Researcher: The target is a gamma-glutamylcyclotransferase family protein from Neoptera.

Target sequence: MNVTKVFVYGTLKQNEPNHYWILDKSEGFSRFICKAQTVEKYPLIIASRYNIPFLLDVPGQGHHVIGEVYEVDESMLKHLDVLEEHPDFYVREIREVQSENKRIDAWVYFIKKFRPNLLNEPFLEEYSSYGSHGKRYGEGENSHSSYDAQKDIQGIE

Starting binder: MSLRRELRQLRYRLMATLYEILGYEEVMEAMQEHARALRGLSDEEAVREARAILEEAERAARER

Predicted starting complex, target first:
């Protein structure tokens, strides 16, 4: 059975709203490895009508983002890809993260195509759904059927 | 729109609708139950079920 590592920085973290997705043993295997942070700096922001955390693939801006590394099997990785709508919305890439004195290669879910004014949002070092930013995960105006978070983030129409 | 993208949008619309009648913790619990209800369904079945659940929630929010 093949395993790989995934770094999560948002709602999938311990004590965050979607953590139950990575714990679902009916979907696959997962094991918490360690807390870590990205070796490179990236912008971590909260955006869209639904207050979703996004990590922008703009190396060198923002912070060394704090998150968690999990070891997962292929089934669990596919399950997470469904949640993140990879590769159509988030695109995962292997990136280095660091925990104490070791570096780890892990999959990281990025937004690669986005409207430039997202870089005006506050950059977070560590996401919390109860953080001081005051934006509760999933809370927003119920949209018309035409609202599309992907188009919003990408600056289309 | 792919069925997976539509399912994602329906999930967020449900969450936003439930906030009109429930508090944060209740919404998070409801979303976990929603995910369990869709487990094992094909993408097409999951979208159909998610739409039905959203319609019920929208009705409940209007009738408050």
């Amino acid at each position: 059975m093949n395993v790989t590592k995934v770094f999560v920085y948002g709602t999938l973290k311990q004590n965050e709203p979607n953590h139950y997705w990575i714990l679902d043993k009916s979907e696959g295997f997962s094991r918490f490895i360690c807390k870590a942070q990205t070796v490179e700096k990236y912008p971590l922001i909260i955006a869209s009508r639904y207050n979703i955390p996004f990590l922008l693939d703009v190396p060198g801006q923002g912070h060394h983002v704090i998150g968690e590394v999990y070891e997962v099997d292929e089934s669990m990785l596919k399950h997470l890809d469904v949640l993140e709508e990879h590769p159509d919305f988030y695109v995962r890439e292997i990136r280095e993260v660091q925990s104490e004195n070791k570096r780890i290669d892990a999959w990281v879910y990025f937004i690669k195509k986005f409207r430039p004014n997202l870089l005006n949002e506050p950059f977070l070092e560590e996401y919390s759904s109860y953080g001081s930013h005051g934006k509760r995960y999933g809370e927003g105006e119920n949209s018309h059927s035409s609202y599309d978070a992907q188009k919003d983030i990408q600056g289309i129409e | 729109m792919s069925l997976r993208r539509e399912l994602r949008q329906l999930r967020y619309r449900l969450m936003a609708t439930l906030y009109e009648i429930l508090g944060y913790e209740e919404v998070m619990e409801a979303m976990q139950e929603h995910a369990r209800a869709l487990r094992g369904l094909s993408d097409e079945e999951a979208v159909r079920e998610a739409r039905a659940i959203l319609e019920e929630a929208e009705r409940a929010a209007r009738e408050r």

Modeller: Every structure here is a prediction, and every outcome is inferred from those structures rather than measured.

Researcher: The first candidate makes binder replacements R13L, A16L and Q32W. R13 grazes target Y50, A16 rests against it, and Q32 meets target Y20. What happens?

Modeller: It ranks worse, with no reliable placement on the target. Extra bulk at 16 or 32 may crowd those tyrosines. The starting design remains the incumbent.

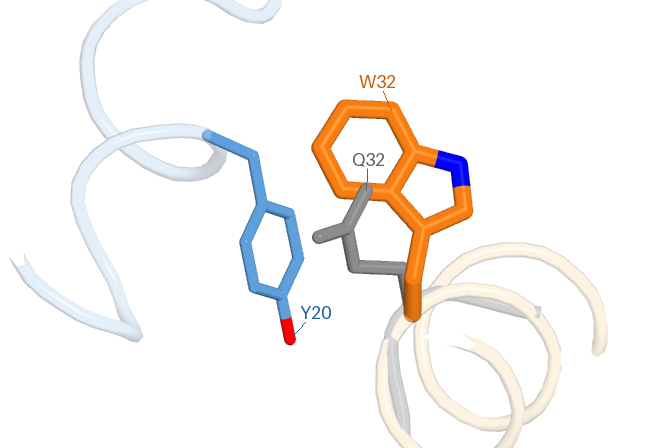
Q32W overlaid on the earlier pose beside target Y20, with the old side chain gray, the new orange and target residues blue. The close-ups each come from a single predicted structure, whose polar contacts are dashed; only those that persist from model to model count as bonds in the text.

Researcher: What about A16P, M28Q and A35K? The original residues touch target Y50, P17 and Y20, respectively.

Modeller: The modelled interface improves greatly, and all three carry forward. The binder shifts, setting P16 against target G138. Q28 hydrogen-bonds to the target backbone at P17 and Y20. K35 lies along target Y20 and W21, forms a salt bridge with D24 and hydrogen-bonds to H79. Lysine's hydrocarbon stem and charged tip plausibly suit this aromatic and acidic patch, though credit is shared.

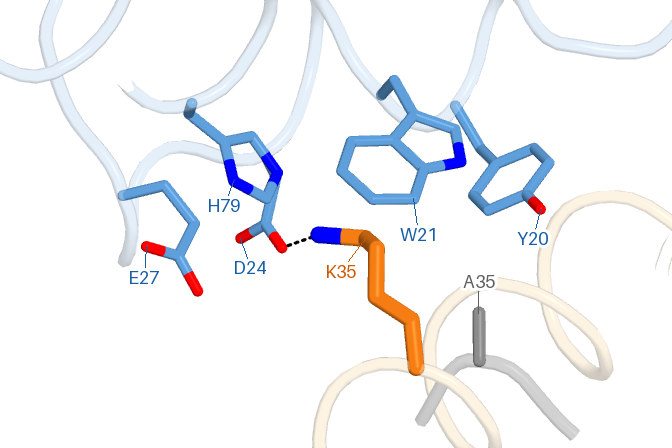
A35K among target Y20, W21, D24 and H79.

Researcher: Next come R11H and K35R. R11 skims target Y20, W21 and L83, while K35 holds that patch.

Modeller: This ranks lower, so K35 stays. H11 hydrogen-bonds to target Y137. R35 pairs with target E27 instead of D24 and loses H79, suggesting that charge alone cannot reproduce lysine's fit.

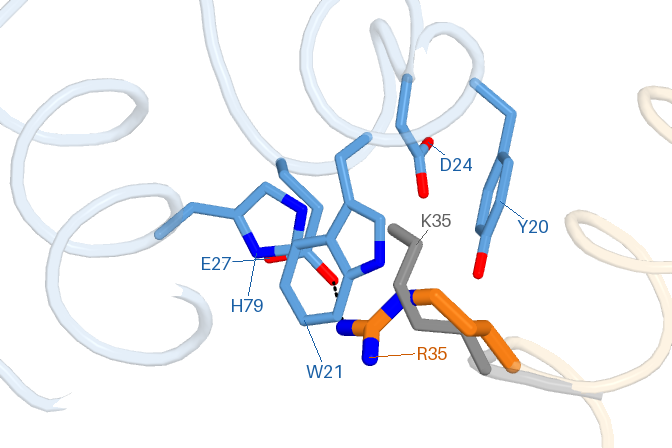
K35R near target D24, E27 and H79.

Researcher: And M1S with Y24N? M1 has no lasting contact. Y24 lies against target N15 and E16, hydrogen-bonding to their backbone.

Modeller: The modelled interaction gets much weaker. S1 stays free, while N24 trades that loop for a hydrogen bond to target Y130. Asparagine is probably too short to replace tyrosine here.

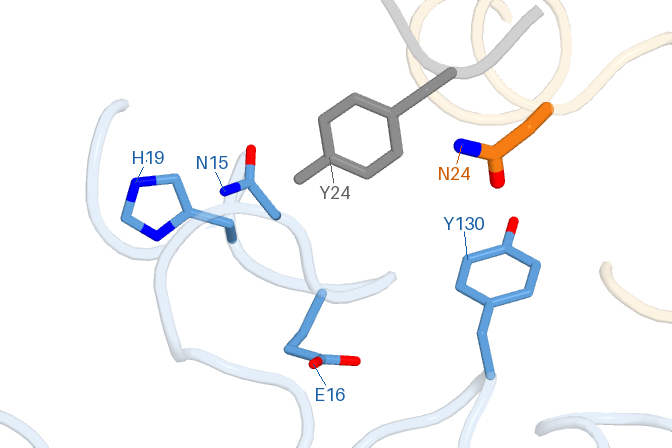
Y24N with target N15, E16 and Y130.

Researcher: Consider Y19R, Q32E and R36H. Y19 brushes target P17 and Y130, Q32 contacts target Y20 and D24, and R36 pairs with D24 and bonds to S26.

Modeller: They are predicted to be very harmful, leaving the binder's position uncertain. Adding negative charge and removing positive charge beside target D24 may cause repulsion.

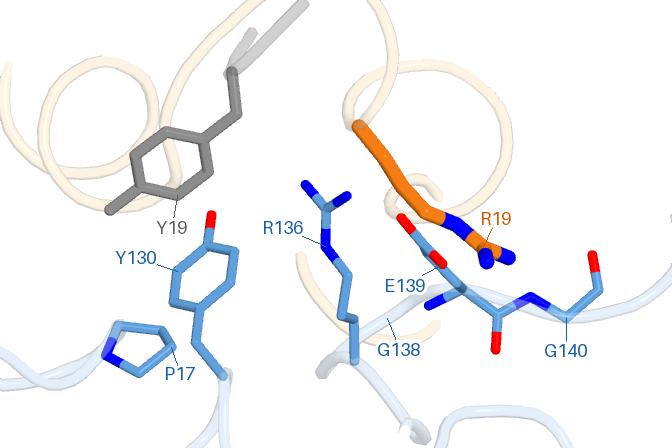
Y19R overlaid on the earlier pose near target P17, Y130 and E139.

Researcher: How do Q9E, M15N and Y19S fare? Q9 hydrogen-bonds to target Y50 and Y147's backbone, M15 touches target P17 and Y137, and Y19 makes only glancing contact.

Modeller: This ranks better and becomes the incumbent. E9 keeps target Y50 and bonds to A149's backbone, despite the like charge of nearby D148. Binder N15 hydrogen-bonds to target P17's backbone, while S19 has no stable partner. The amide at 15 may help by offering a bond methionine cannot.

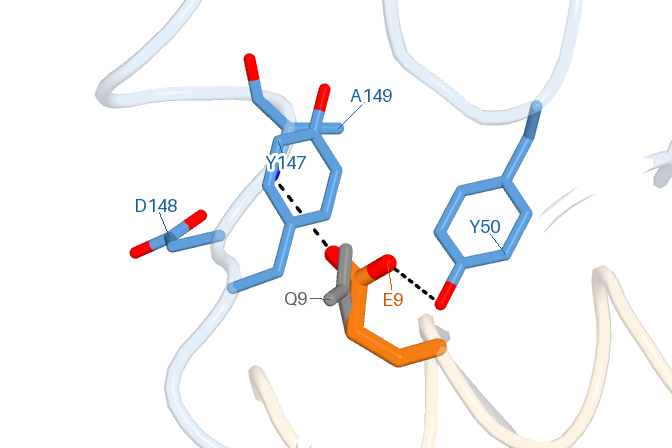
Q9E beside target Y50, Y147, D148 and A149.

Researcher: Suppose E9L replaces that glutamate, and R36L removes the arginine paired with target D24.

Modeller: The pair is predicted to be harmless but brings no gain, so the incumbent stays. L9 still leans on target Y50, and L36 hardly reaches D24. The lost polar bonds may be dispensable, or offset by relieving repulsion from target D148.

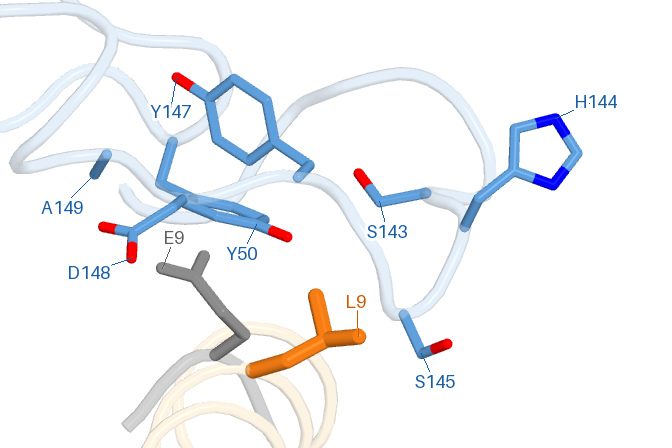
E9L near target Y50, D148 and A149.

Researcher: What of T17V and Q32R? T17 has no regular target contact, and Q32 now rests on target D24.

Modeller: The candidate ranks higher, and both are kept. R32 spans target Y20 and D24, V17 stays off the interface, and binder E9 gains a hydrogen bond to target S143. A long, positive side chain plausibly suits a ring beside an acid, although valine could contribute indirectly.

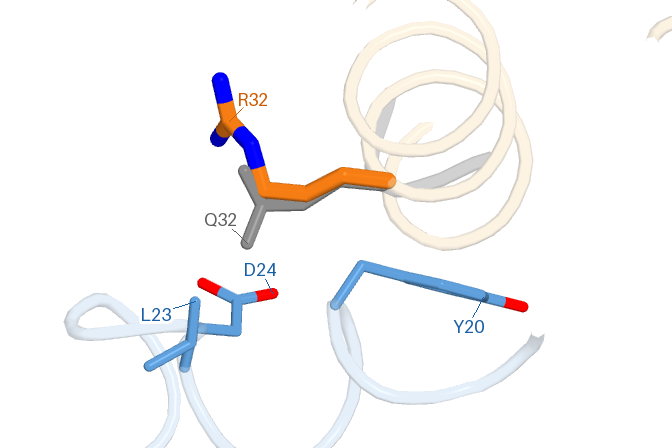
Q32R beside target Y20 and D24.

Researcher: Then Q28K with K35R? Q28 bonds to the target backbone at P17 and Y20, and K35 engages target Y20, W21, D24 and H79.

Modeller: The modelled interface deteriorates sharply, with no dependable docking. Lysine cannot both donate and accept hydrogen bonds as glutamine does, which may compound a poorer fit at 35.

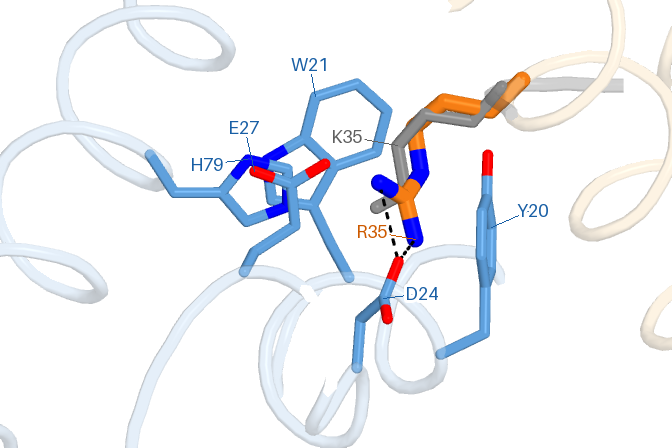
K35R near target Y20, W21, D24 and H79.

Researcher: Take R13K, P16S and M31V. R13 touches target Y50, P16 sits against target G138 and E139, and M31 covers target Y20.

Modeller: These rank far lower, and no convincing complex emerges. Each side chain shrinks, so lost packing is a possible cause.

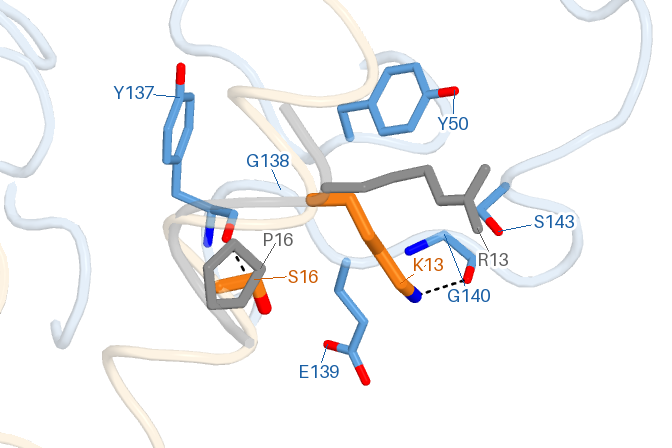
P16S and R13K near target Y50, G138 and E139.

Researcher: What follows from R5Q, S19T and Q28M? R5 bonds to the target backbone from S145 to Y147, S19 grazes target Y130, and Q28 holds target P17 and Y20.

Modeller: The modelled interaction becomes far weaker. Of those backbone bonds, Q5 keeps only the one to target Y147. M28 retains packing without hydrogen bonds, and T19 remains marginal. Losing backbone anchors on both helices probably explains it.

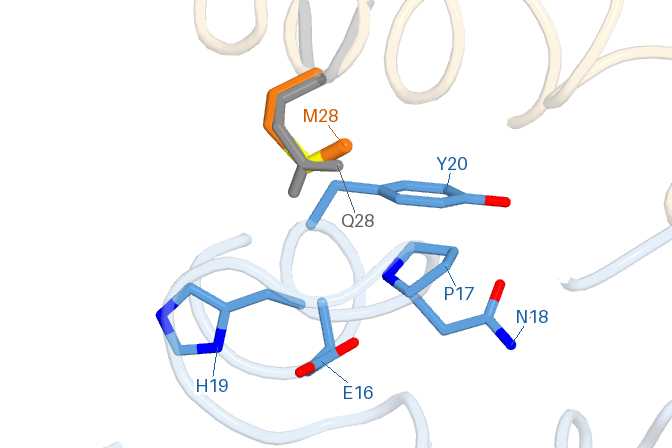
Q28M beside target P17 and Y20.

Researcher: And R13Y, N15S and Y24F? R13 contacts target Y50, binder N15 bonds to target P17, and Y24 bonds to target N15 and E16.

Modeller: This ranks much worse, although Y13 adds contacts with target S143 and H144. S15 scarcely reaches target P17, and F24 keeps its packing but has no hydroxyl for bonding. The missing hydrogen bonds may outweigh the gains.

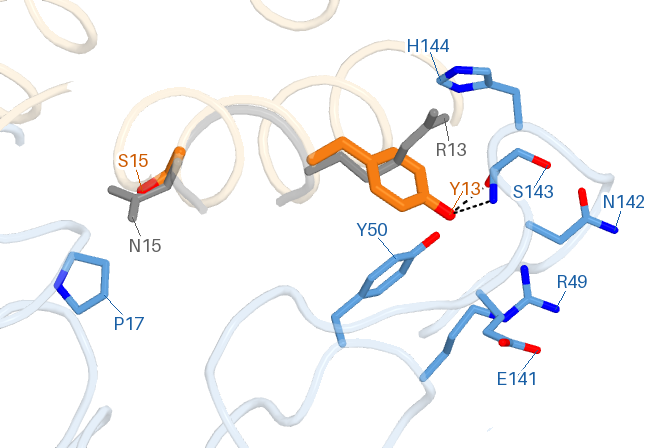
R13Y and N15S with target P17, Y50, S143 and H144.

Researcher: Q28V and M31I change two residues that both lie against target Y20. How do they compare?

Modeller: They are predicted to be strongly harmful, and the binder finds no trustworthy position. Valine cannot make glutamine's side-chain hydrogen bonds, and both new residues branch near the backbone, which may fit this helix poorly.

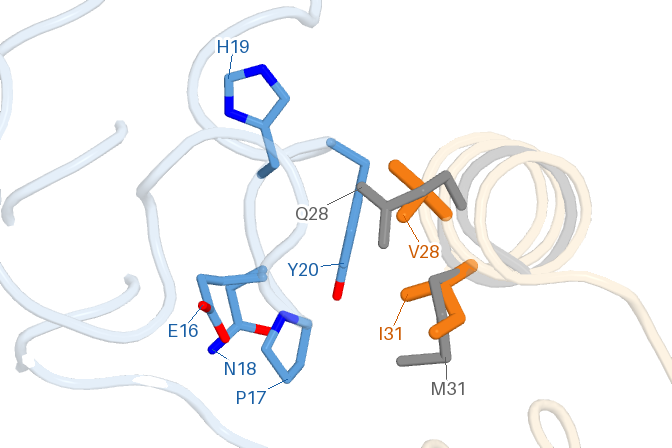
Q28V and M31I overlaid on the earlier pose near target P17 and Y20.

Researcher: What about E9Q and Y12E? E9 bonds to target Y50 and S143, while Y12 nestles among target Y50, I52 and Y137.

Modeller: The modelled interface deteriorates. Q9 bonds instead to the target backbone at Y147 and A149, and E12 keeps I52 and Y137 but loses Y50. Since earlier incumbents carried Q9, the likelier cause is exchanging a ring for a charge among hydrophobic neighbours.

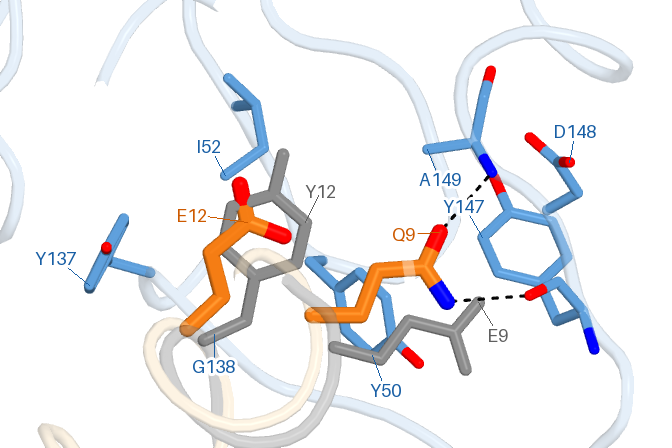
E9Q and Y12E among target Y50, I52, Y137 and Y147.

Researcher: Now Y12K, P16K and M31R. Y12 occupies that same cluster, P16 meets target G138 and E139, and M31 meets target Y20.

Modeller: The candidate ranks far worse, without a credible bound arrangement. Long, charged side chains may be hard to accommodate at these packing positions.

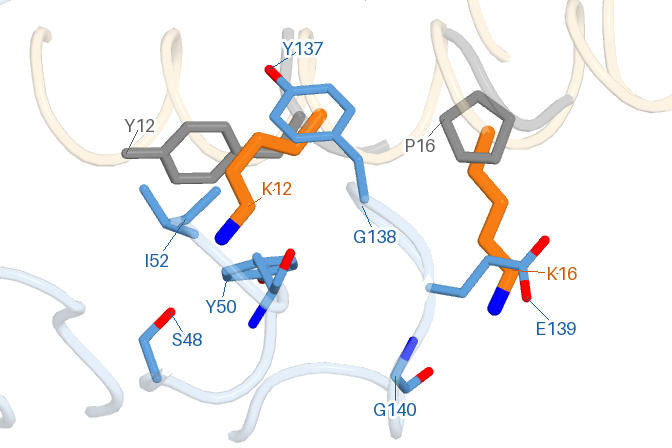
Y12K and P16K overlaid on the earlier pose near target Y50, I52 and G138.

Researcher: How about R5N, R8W and Y24E? R5 and Y24 hold target loops by their backbones, and R8 forms salt bridges with target E85 and D148.

Modeller: The modelled interaction gets substantially weaker. N5 bonds only to target D148, W8 lies against V82, L83 and E85 without salt bridges, and E24 loses steady contact. Tryptophan's packing apparently cannot offset these losses.

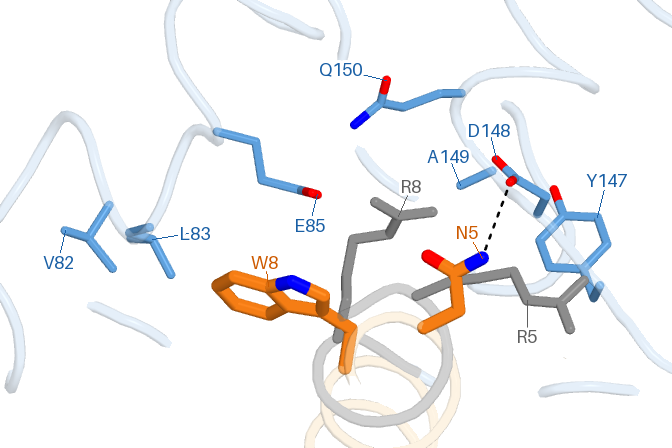
R8W and R5N near target V82, L83, E85 and D148.

Researcher: And R13E, K35Q and R36L? R13 touches target Y50, K35 holds its patch around target W21, and R36 now only skirts target D24 and S26.

Modeller: This ranks much lower. E13 hydrogen-bonds to target Y50 while binder E9 loses that bond, Q35 retains only target W21, and L36 stays peripheral. R36L was tolerated earlier, pointing toward lysine's lost contacts or the charge reversal at 13.

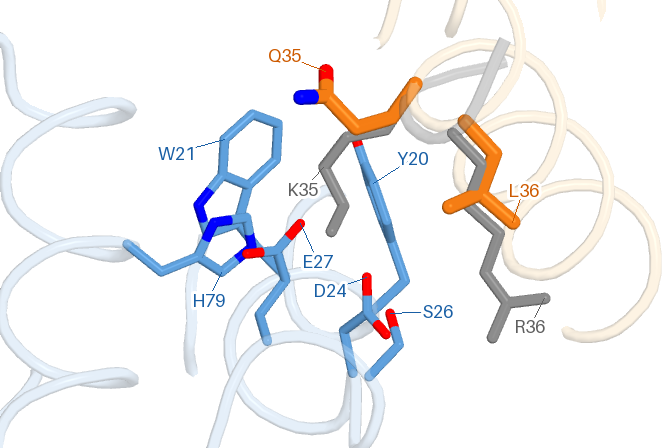
K35Q and R36L near target W21, D24, S26 and H79.

Researcher: Which design ranks best overall?

Modeller: The incumbent carrying Q9E, M15N, A16P, T17V, Y19S, M28Q, Q32R and A35K ranks far above the start, with a confidently predicted interface.

Final binder: MSLRRELRELRYRLNPVLSEILGYEEVQEAMREHKRALRGLSDEEAVREARAILEEAERAARER

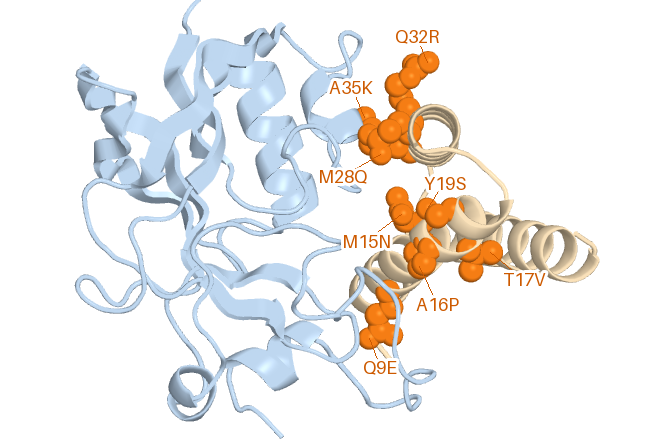
The final complex, with the target pale blue, the binder pale orange and side chains differing from the start as orange spheres.

Researcher: What does this target want from a binder?

Modeller: Because replacements came in groups, individual preferences remain inferences. On the first helix, the predictions favor arginine at 5 for the target's S145–Y147 backbone and at 8 for E85 and D148. They favor an aromatic Y12 against target Y50, I52 and Y137, an amide at 15 and a compact proline at 16.

On the second helix, they favor Y24 and Q28 for hydrogen bonds to the target backbone, M31 against target Y20, and R32 and K35 where target aromatics adjoin D24. Binder positions 9 and 36 appear more tolerant. The predictions argue against charges at 12, acids near target D24, removing the backbone hydrogen bonds, and treating arginine as interchangeable with lysine at 35.